# Fitting an antibody to the strands and loops of an Hsp20 protein

A surface that mixes charged side chains, small hydroxyl groups and hydrophobic patches is awkward to bind. A partner has to cover the greasy parts while compensating each polar group for the water it displaces. The site here, on an Hsp20/alpha crystallin family protein from Synechococcales, posed that problem for an antibody Fv.

Target sequence: MLTLRSSSPFDLFDRIEQQLSQQLHSAERVPAAEVHETPEAYEVVLELPGVDKAAIEVKATERTLLISAERRSHRALPEPAAADAAPGEPTRETPVRSEKPRPPQQAPLLSEFRYGTWSRSFRFPVPIEREQLQAVYRDGLLTVTAPKANKVSSVTVKVEG

Starting Fv: VH: QVQLVESGGGVVQPGRSLRLSCAASGFTFRSSLMHWVRQAPGKGLEWVAVILGGNGGIYSVDSVKGRFTISRDNSKNTLFLQMNSLRAEDTAVYYCAKELESERDSAALDVWGQGTTVTVSS VL: QSVLTQPPSVSAAPGQKVTISCSGSSSNIGSDGMSWYQQLPGTAPKLLIYDNNKRPSGIPDRFSGSKSGTSTTLGITGLQTGDEADYYCGTYYYRTRGGVFGGGTKLTVL

A model of the two together, with the target as the first chain:
Amino acid sequence: MLTLRSSSPFDLFDRIEQQLSQQLHSAERVPAAEVHETPEAYEVVLELPGVDKAAIEVKATERTLLISAERRSHRALPEPAAADAAPGEPTRETPVRSEKPRPPQQAPLLSEFRYGTWSRSFRFPVPIEREQLQAVYRDGLLTVTAPKANKVSSVTVKVEG
Amino acid sequence: QVQLVESGGGVVQPGRSLRLSCAASGFTFRSSLMHWVRQAPGKGLEWVAVILGGNGGIYSVDSVKGRFTISRDNSKNTLFLQMNSLRAEDTAVYYCAKELESERDSAALDVWGQGTTVTVSS
Amino acid sequence: QSVLTQPPSVSAAPGQKVTISCSGSSSNIGSDGMSWYQQLPGTAPKLLIYDNNKRPSGIPDRFSGSKSGTSTTLGITGLQTGDEADYYCGTYYYRTRGGVFGGGTKLTVL
């Protein structure tokens, strides 16, 4: 419950921001999707921006696809500062490969991306051919094509007479 | 210890709403397929709804479509059933259940809660 | 009418074997594997058999399952008075993409 008894607009803004941030952190990481059906296949298209394709996993059962992907920042974190840097002791004549600890990289001034594990699953009324799944990741979209299992057979009967 | 605990049942008049909750523990809730199953007094089991892993697709029996909505909060390991426009025929014990992870997609339910009772009467 | 059909009741004496049948309404019903559940009076159902003949951990081997075509059978050997319960078969149902249950069979141990 947000209390609005602060004498500063600063405090009110901070409380609203904290509440909004908590709501965003609790949001489920589910990619937006389109599912298309043809007589031969299902095609699932997921929005998965900024993901290395090696971090995408597509699992299947006879009727279900489970797709998960790890979205990570592509910006390198700074190397940890050298723990041996002596406070108050300047190093003048000791050149090493890294002459002094690099300053940590600054956090982004604005970050609205939700990093972490993104996943979604789909269950189909017709079984799928799991061994013939195809997955293509391009332009931040993952397309999984799942051919329908061919369950129909016909029998030709020879007529004697 | 794998466990499911339902809550939120009660006595309500027709046309009213209830929201059922199911607290889950002891397994990876986020990836599990979760179900609601109901049992009217003296009757058999009736499947109601399923929600796929990762807050994926939802499906329900025709008799509750448009009235009941299954949902999940994976950060709190909680499954929900929002029941609107309740009718007398919705009177039942409502069970929360976890689908067994299997390649065959048999919809086998390996973990059940103890149920919560919903009574719809005027 | 019912997608899965079970007899309404069966009975047998302690120590005997009993079987409970479950039939699908068409060839597509049960092709994803059949399951069986025990519901003791006043309790939640408990999974006994999945994928036609597999037992979850903790289910004794005197419970068995088999499937032939659209017909599935639960077998209980060494029947005990504590086995008196309602038994349900279940499987995937393509129209709802969820589960479906048979009407249940009441087992009486005499």

All structures and binding changes below were computed, and none was checked by experiment. HC and LC denote the antibody's heavy and light chains, numbered sequentially along each chain. Each mutant was built on, and compared with, the best design so far, called the incumbent.

## 1. LC R to K at position 97

This mutation shortened a positive side chain in CDR-L3. The starting design had no reliable pose, so its contacts, including those of LC R97, were unknown. The computed effect on binding was negative. The mutant could not be placed either, though the result suggested that charge alone did not replace arginine.

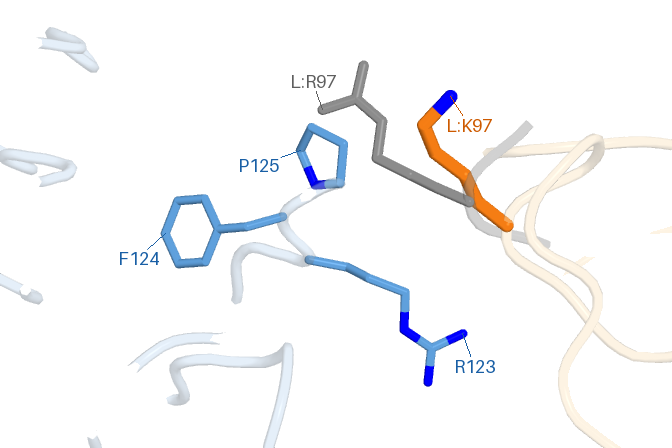
LC R to K at position 97, with the old side chain gray, the new one orange, and target R123, F124 and P125 blue. Each close-up shows one of several predicted models, with close polar atoms joined by dashes; the text follows the consensus of the predictions, so the two can differ.

## 2. HC E to K at position 99

Lysine reversed the charge of a CDR-H3 glutamate whose partners were unknown. The prediction flagged a possible loss of affinity. No dependable pose emerged, but a preference for negative charge was one plausible reading.

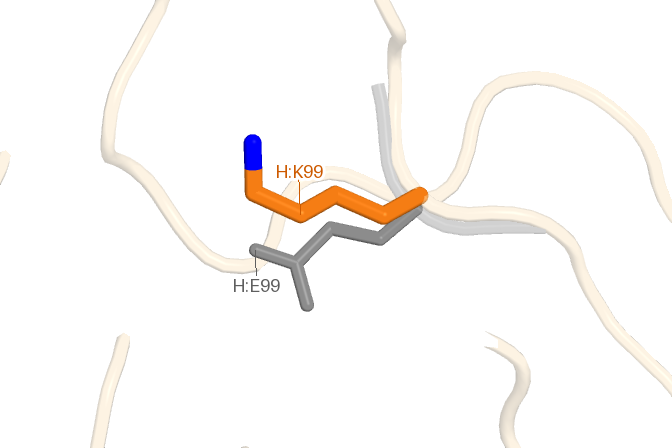
HC E to K at position 99, with the old binder laid onto the new pose and no target residue close enough to draw.

## 3. HC L to Y at position 52

A leucine in CDR-H2 became a larger, aromatic tyrosine. With this change, the antibody was expected to bind worse. The ring may have been too bulky, although the placement was too uncertain to show it.

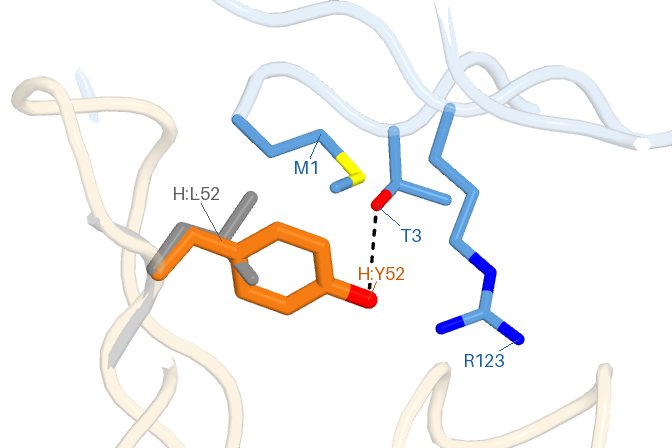
HC L to Y at position 52 near target M1, T3 and R123, with the old binder overlaid on the new pose.

## 4. HC L to A at position 52 and LC R to G at position 97

This pair trimmed one side chain and removed another. With both applied, modelled binding was reduced. Lost contact surface could have been responsible, but the pose stayed unresolved and neither mutation could be blamed individually.

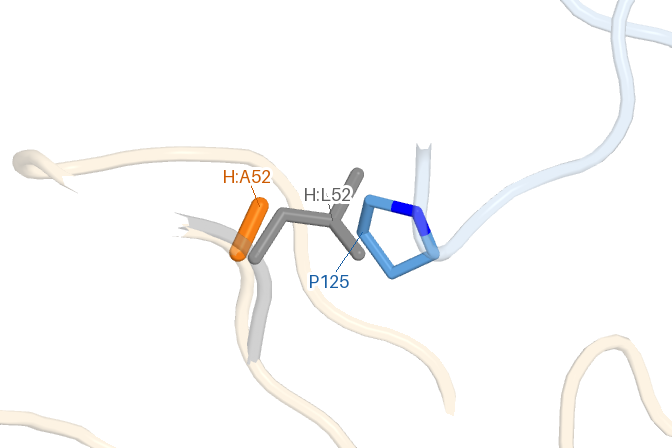
HC L to A at position 52 near target P125, with the old binder overlaid on the new pose.

## 5. HC D to N at position 105

Asparagine kept the approximate shape of this CDR-H3 aspartate while removing its charge. The predicted interaction lost strength against the incumbent. Even without trustworthy contacts, so close a substitution hinted that the carboxylate mattered.

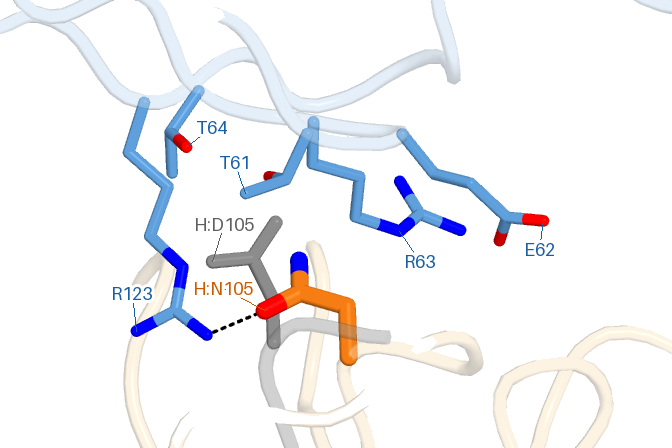
HC D to N at position 105, with target T61, E62, R63, T64 and R123.

## 6. HC E to Q at position 99

Here the glutamate became a neutral amide of similar size. The forecast was looser binding. The pose remained uncertain, but neutralizing and reversing the charge now both pointed toward a need for an acid.

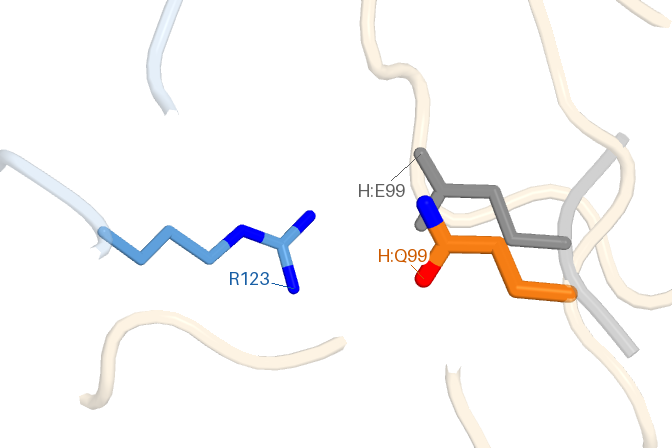
HC E to Q at position 99, with target R123.

## 7. HC L to I at position 52 and HC G to R at position 57

These CDR-H2 mutations moved a side-chain branch closer to the backbone and replaced a glycine with a long cation. Together they were computed to be unfavorable for binding. No reliable contacts explained the result or separated their effects.

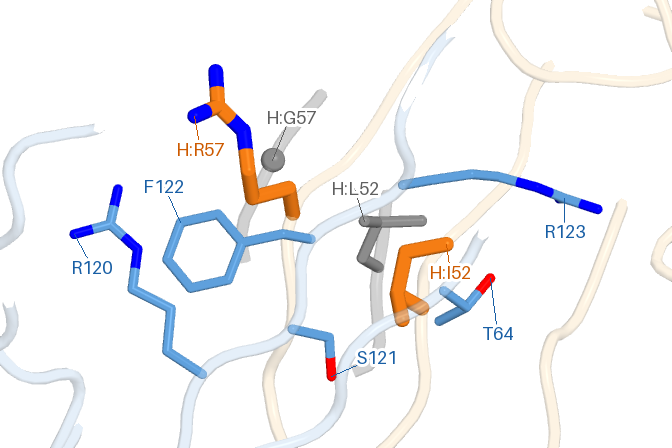
HC L to I at position 52 and G to R at position 57, with target T64, R120, S121, F122 and R123.

## 8. HC D to G at position 105

Glycine removed the aspartate side chain and allowed the backbone more freedom. The calculation signalled a possible drop in affinity. With no settled pose, either the missing charge or a floppier loop could have contributed.

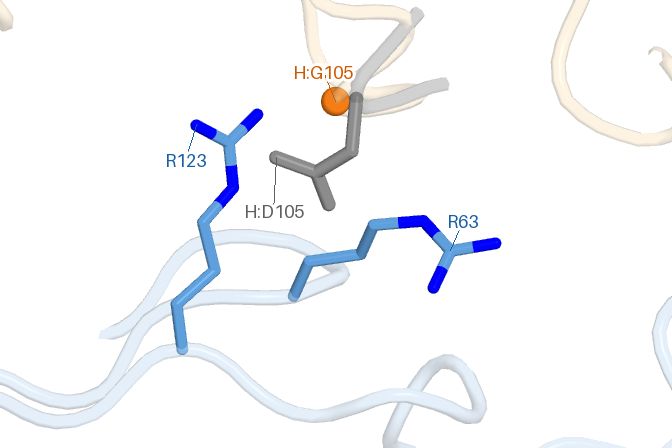
HC D to G at position 105 near target R63 and R123, with the old binder overlaid on the new pose.

## 9. HC E to D at position 99

This mutation kept the acid but shortened it by one methylene. The resulting antibody was predicted to bind less well. Its contacts were unclear, but alongside the lysine and glutamine results, this implied that reach mattered as well as charge.

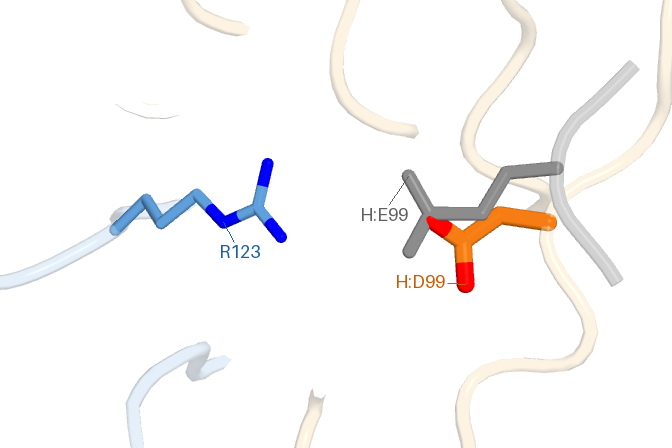
HC E to D at position 99, with target R123.

## 10. HC Y to Q at position 59

A CDR-H2 tyrosine became glutamine, which lacks the ring but can still form hydrogen bonds. Modelled binding was roughly maintained. The unresolved pose offered no explanation, and the starting design remained the incumbent.

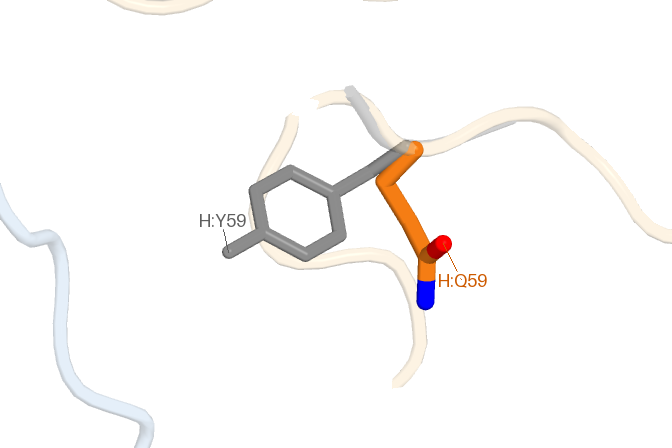
HC Y to Q at position 59, with the old binder laid onto the new pose and no target residue within drawing range.

## 11. HC D to Y at position 105

The small acid was exchanged for a large, neutral aromatic residue. The computed interaction was weaker than the incumbent's. The mutant had no convincing placement, but tyrosine shared one likely handicap with asparagine and glycine: no negative charge.

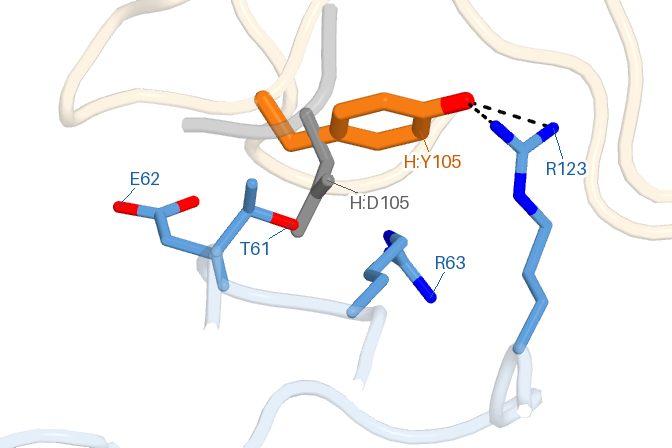
HC D to Y at position 105 near target T61, E62, R63 and R123, with the old binder overlaid on the new pose.

## 12. HC L to H at position 33 and HC N to G at position 55

A CDR-H1 leucine became more polar, and a CDR-H2 asparagine became glycine. Neither original residue had assignable contacts. The prediction was far tighter binding, and both mutations passed into the new incumbent.

The antibody now had a credible pose. HC H33 only grazed target T64 and R123, while HC G55 lay lightly against target V30, S119, R120 and S121. Such faint contacts did not explain so large a gain. Glycine may have eased a turn or relieved crowding, and histidine may have suited its polar neighbors, but neither was tested alone.

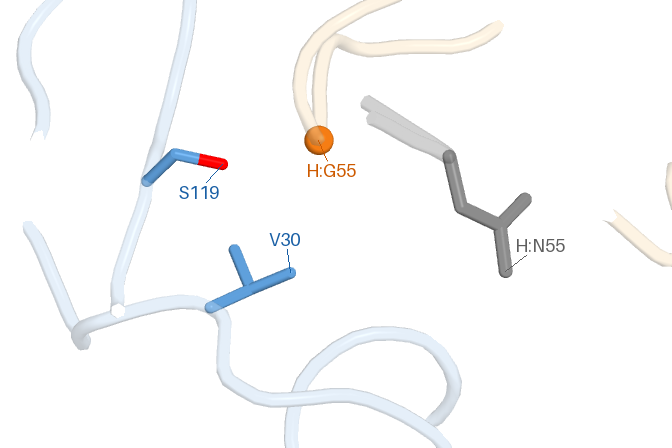
HC N to G at position 55 near target V30 and S119, with the old binder overlaid on the new pose.

## 13. LC D to N at position 32

This mutation neutralized a CDR-L1 aspartate that formed a salt bridge with target R63. The computed effect on binding was positive, and the mutation was kept.

LC N32 held the same arginine through a hydrogen bond, and the pose shifted. An amide is cheaper to strip of water than a carboxylate, so it may have preserved a useful contact at lower cost. A salt bridge does not automatically beat a neutral hydrogen bond.

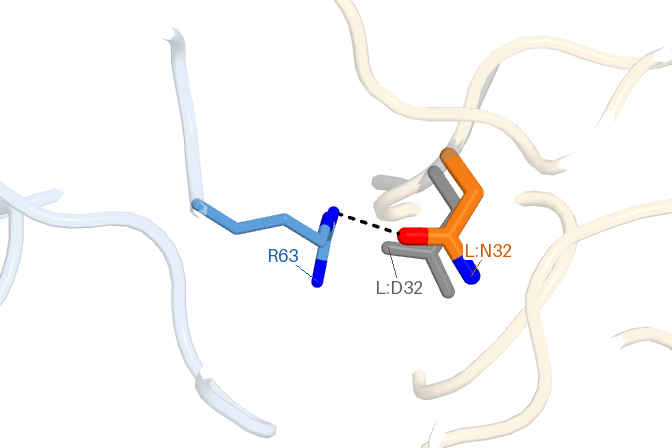
LC D to N at position 32, with target R63.

## 14. HC H to D at position 33 and HC E to Q at position 99

This pair moved a negative charge from CDR-H3 to CDR-H1. HC H33 had brushed target T64 and R123, and HC E99 had formed a salt bridge with that arginine. The prediction flagged a possible large loss of affinity, so the incumbent stayed.

The mutant no longer had a reliable pose. Losing the salt bridge was a plausible cause, consistent with mutant 6, but replacing the histidine could also have contributed.

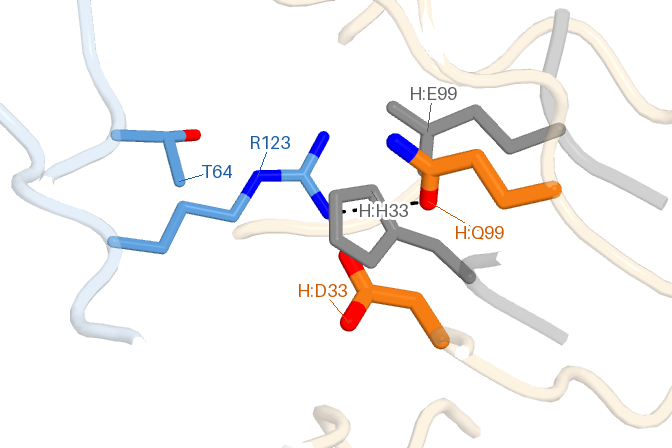
HC H to D at position 33 and E to Q at position 99, with target T64 and R123.

## 15. HC G to I at position 53

Isoleucine added a branched hydrophobic side chain where a CDR-H2 glycine had made a backbone hydrogen bond to target S121. Modelled binding was enhanced, and this mutant became the incumbent.

HC I53 kept that bond and rested against target L66. The pose shifted: HC D105 gained packing against target R123, while HC G54 lost its backbone hydrogen bonds to target S119, R120 and S121. The added packing apparently outweighed those losses, perhaps because it shielded the leucine from water.

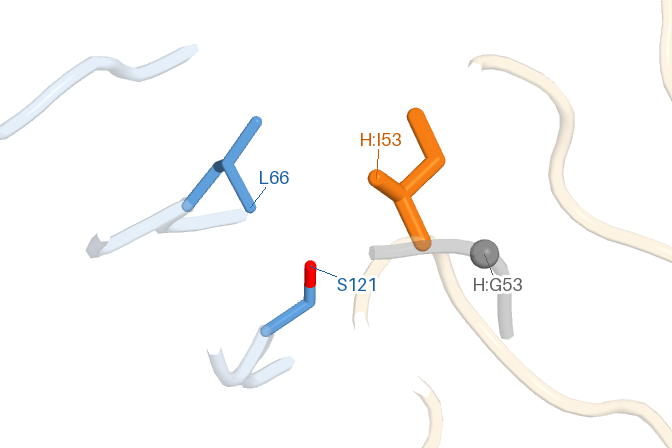
HC G to I at position 53, with target L66 and S121.

## 16. HC D to Q at position 105

Glutamine made this side chain longer and neutral. HC D105 had hydrogen-bonded to target T61 and T64 and to the backbone of target E62, R63 and T64. It also lay against target R63 and R123, forming a salt bridge with the latter. The mutant's predicted interaction was far weaker, and the aspartate stayed.

HC Q105 still touched target R63 and hydrogen-bonded to target T64 and R123, but the salt bridge and remaining hydrogen bonds were gone. HC E103 also lost its backbone bond to target E62, although LC R97 gained packing on target R123. A compact carboxylate seemed best suited here, in line with every replacement tried.

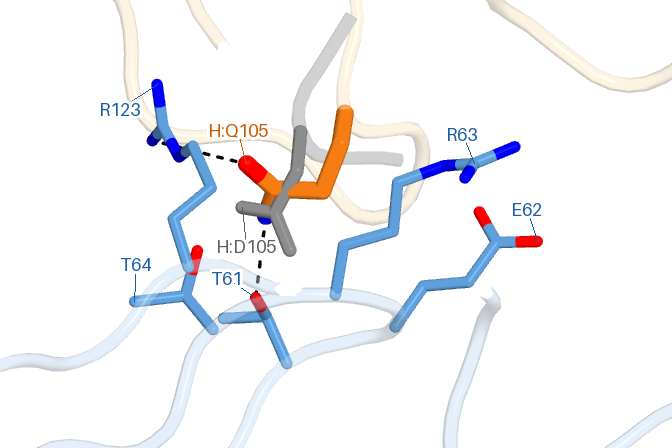
HC D to Q at position 105, with target T61, E62, R63, T64 and R123.

## What the target wanted

Mutant 15 was the overall best, predicted to bind far better than the start and with a confidently modelled interface. It carried HC H33, I53 and G55, plus LC N32.

Final Fv: VH: QVQLVESGGGVVQPGRSLRLSCAASGFTFRSSHMHWVRQAPGKGLEWVAVILIGGGGIYSVDSVKGRFTISRDNSKNTLFLQMNSLRAEDTAVYYCAKELESERDSAALDVWGQGTTVTVSS VL: QSVLTQPPSVSAAPGQKVTISCSGSSSNIGSNGMSWYQQLPGTAPKLLIYDNNKRPSGIPDRFSGSKSGTSTTLGITGLQTGDEADYYCGTYYYRTRGGVFGGGTKLTVL

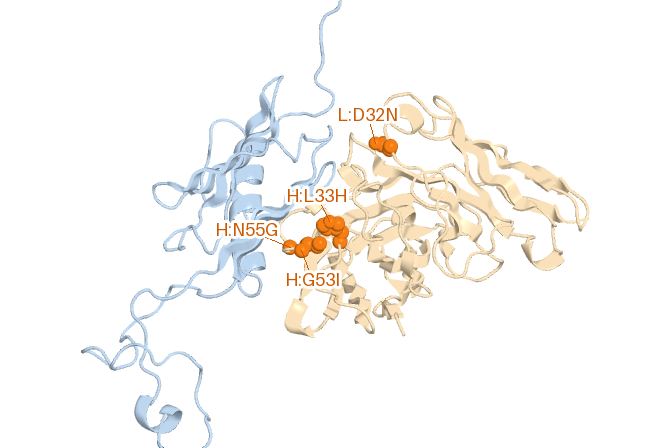
The final complex, with the target pale blue, the binder pale orange and side chains that differ from the start as orange spheres.

The predictions favored precisely sized acids around target R123: glutamate at HC 99 to reach it, and aspartate at HC 105 to engage both it and the neighboring turn. HC E103 and R104 added salt bridges to target R130 and E62, respectively, though neither was varied. At LC 32, a neutral amide was preferred beside target R63.

Around those polar contacts, the models favored close packing. HC I53 covered target L66, HC L52 lay along target S121 through R123, and LC R97 met target F124 and P125. The untested LC Y92 and Y94 supplied aromatic surface. HC Y59 also touched target R123, although glutamine had been tolerated there in the starting design.

Overall, the predictions favored keeping HC H33 and G55 together, a hydrophobic side chain at HC 53, leucine at HC 52 and arginine at LC 97. They argued against neutralizing the acids at HC 99 and 105, shortening or reversing the charge of HC E99, and placing tyrosine at HC 52.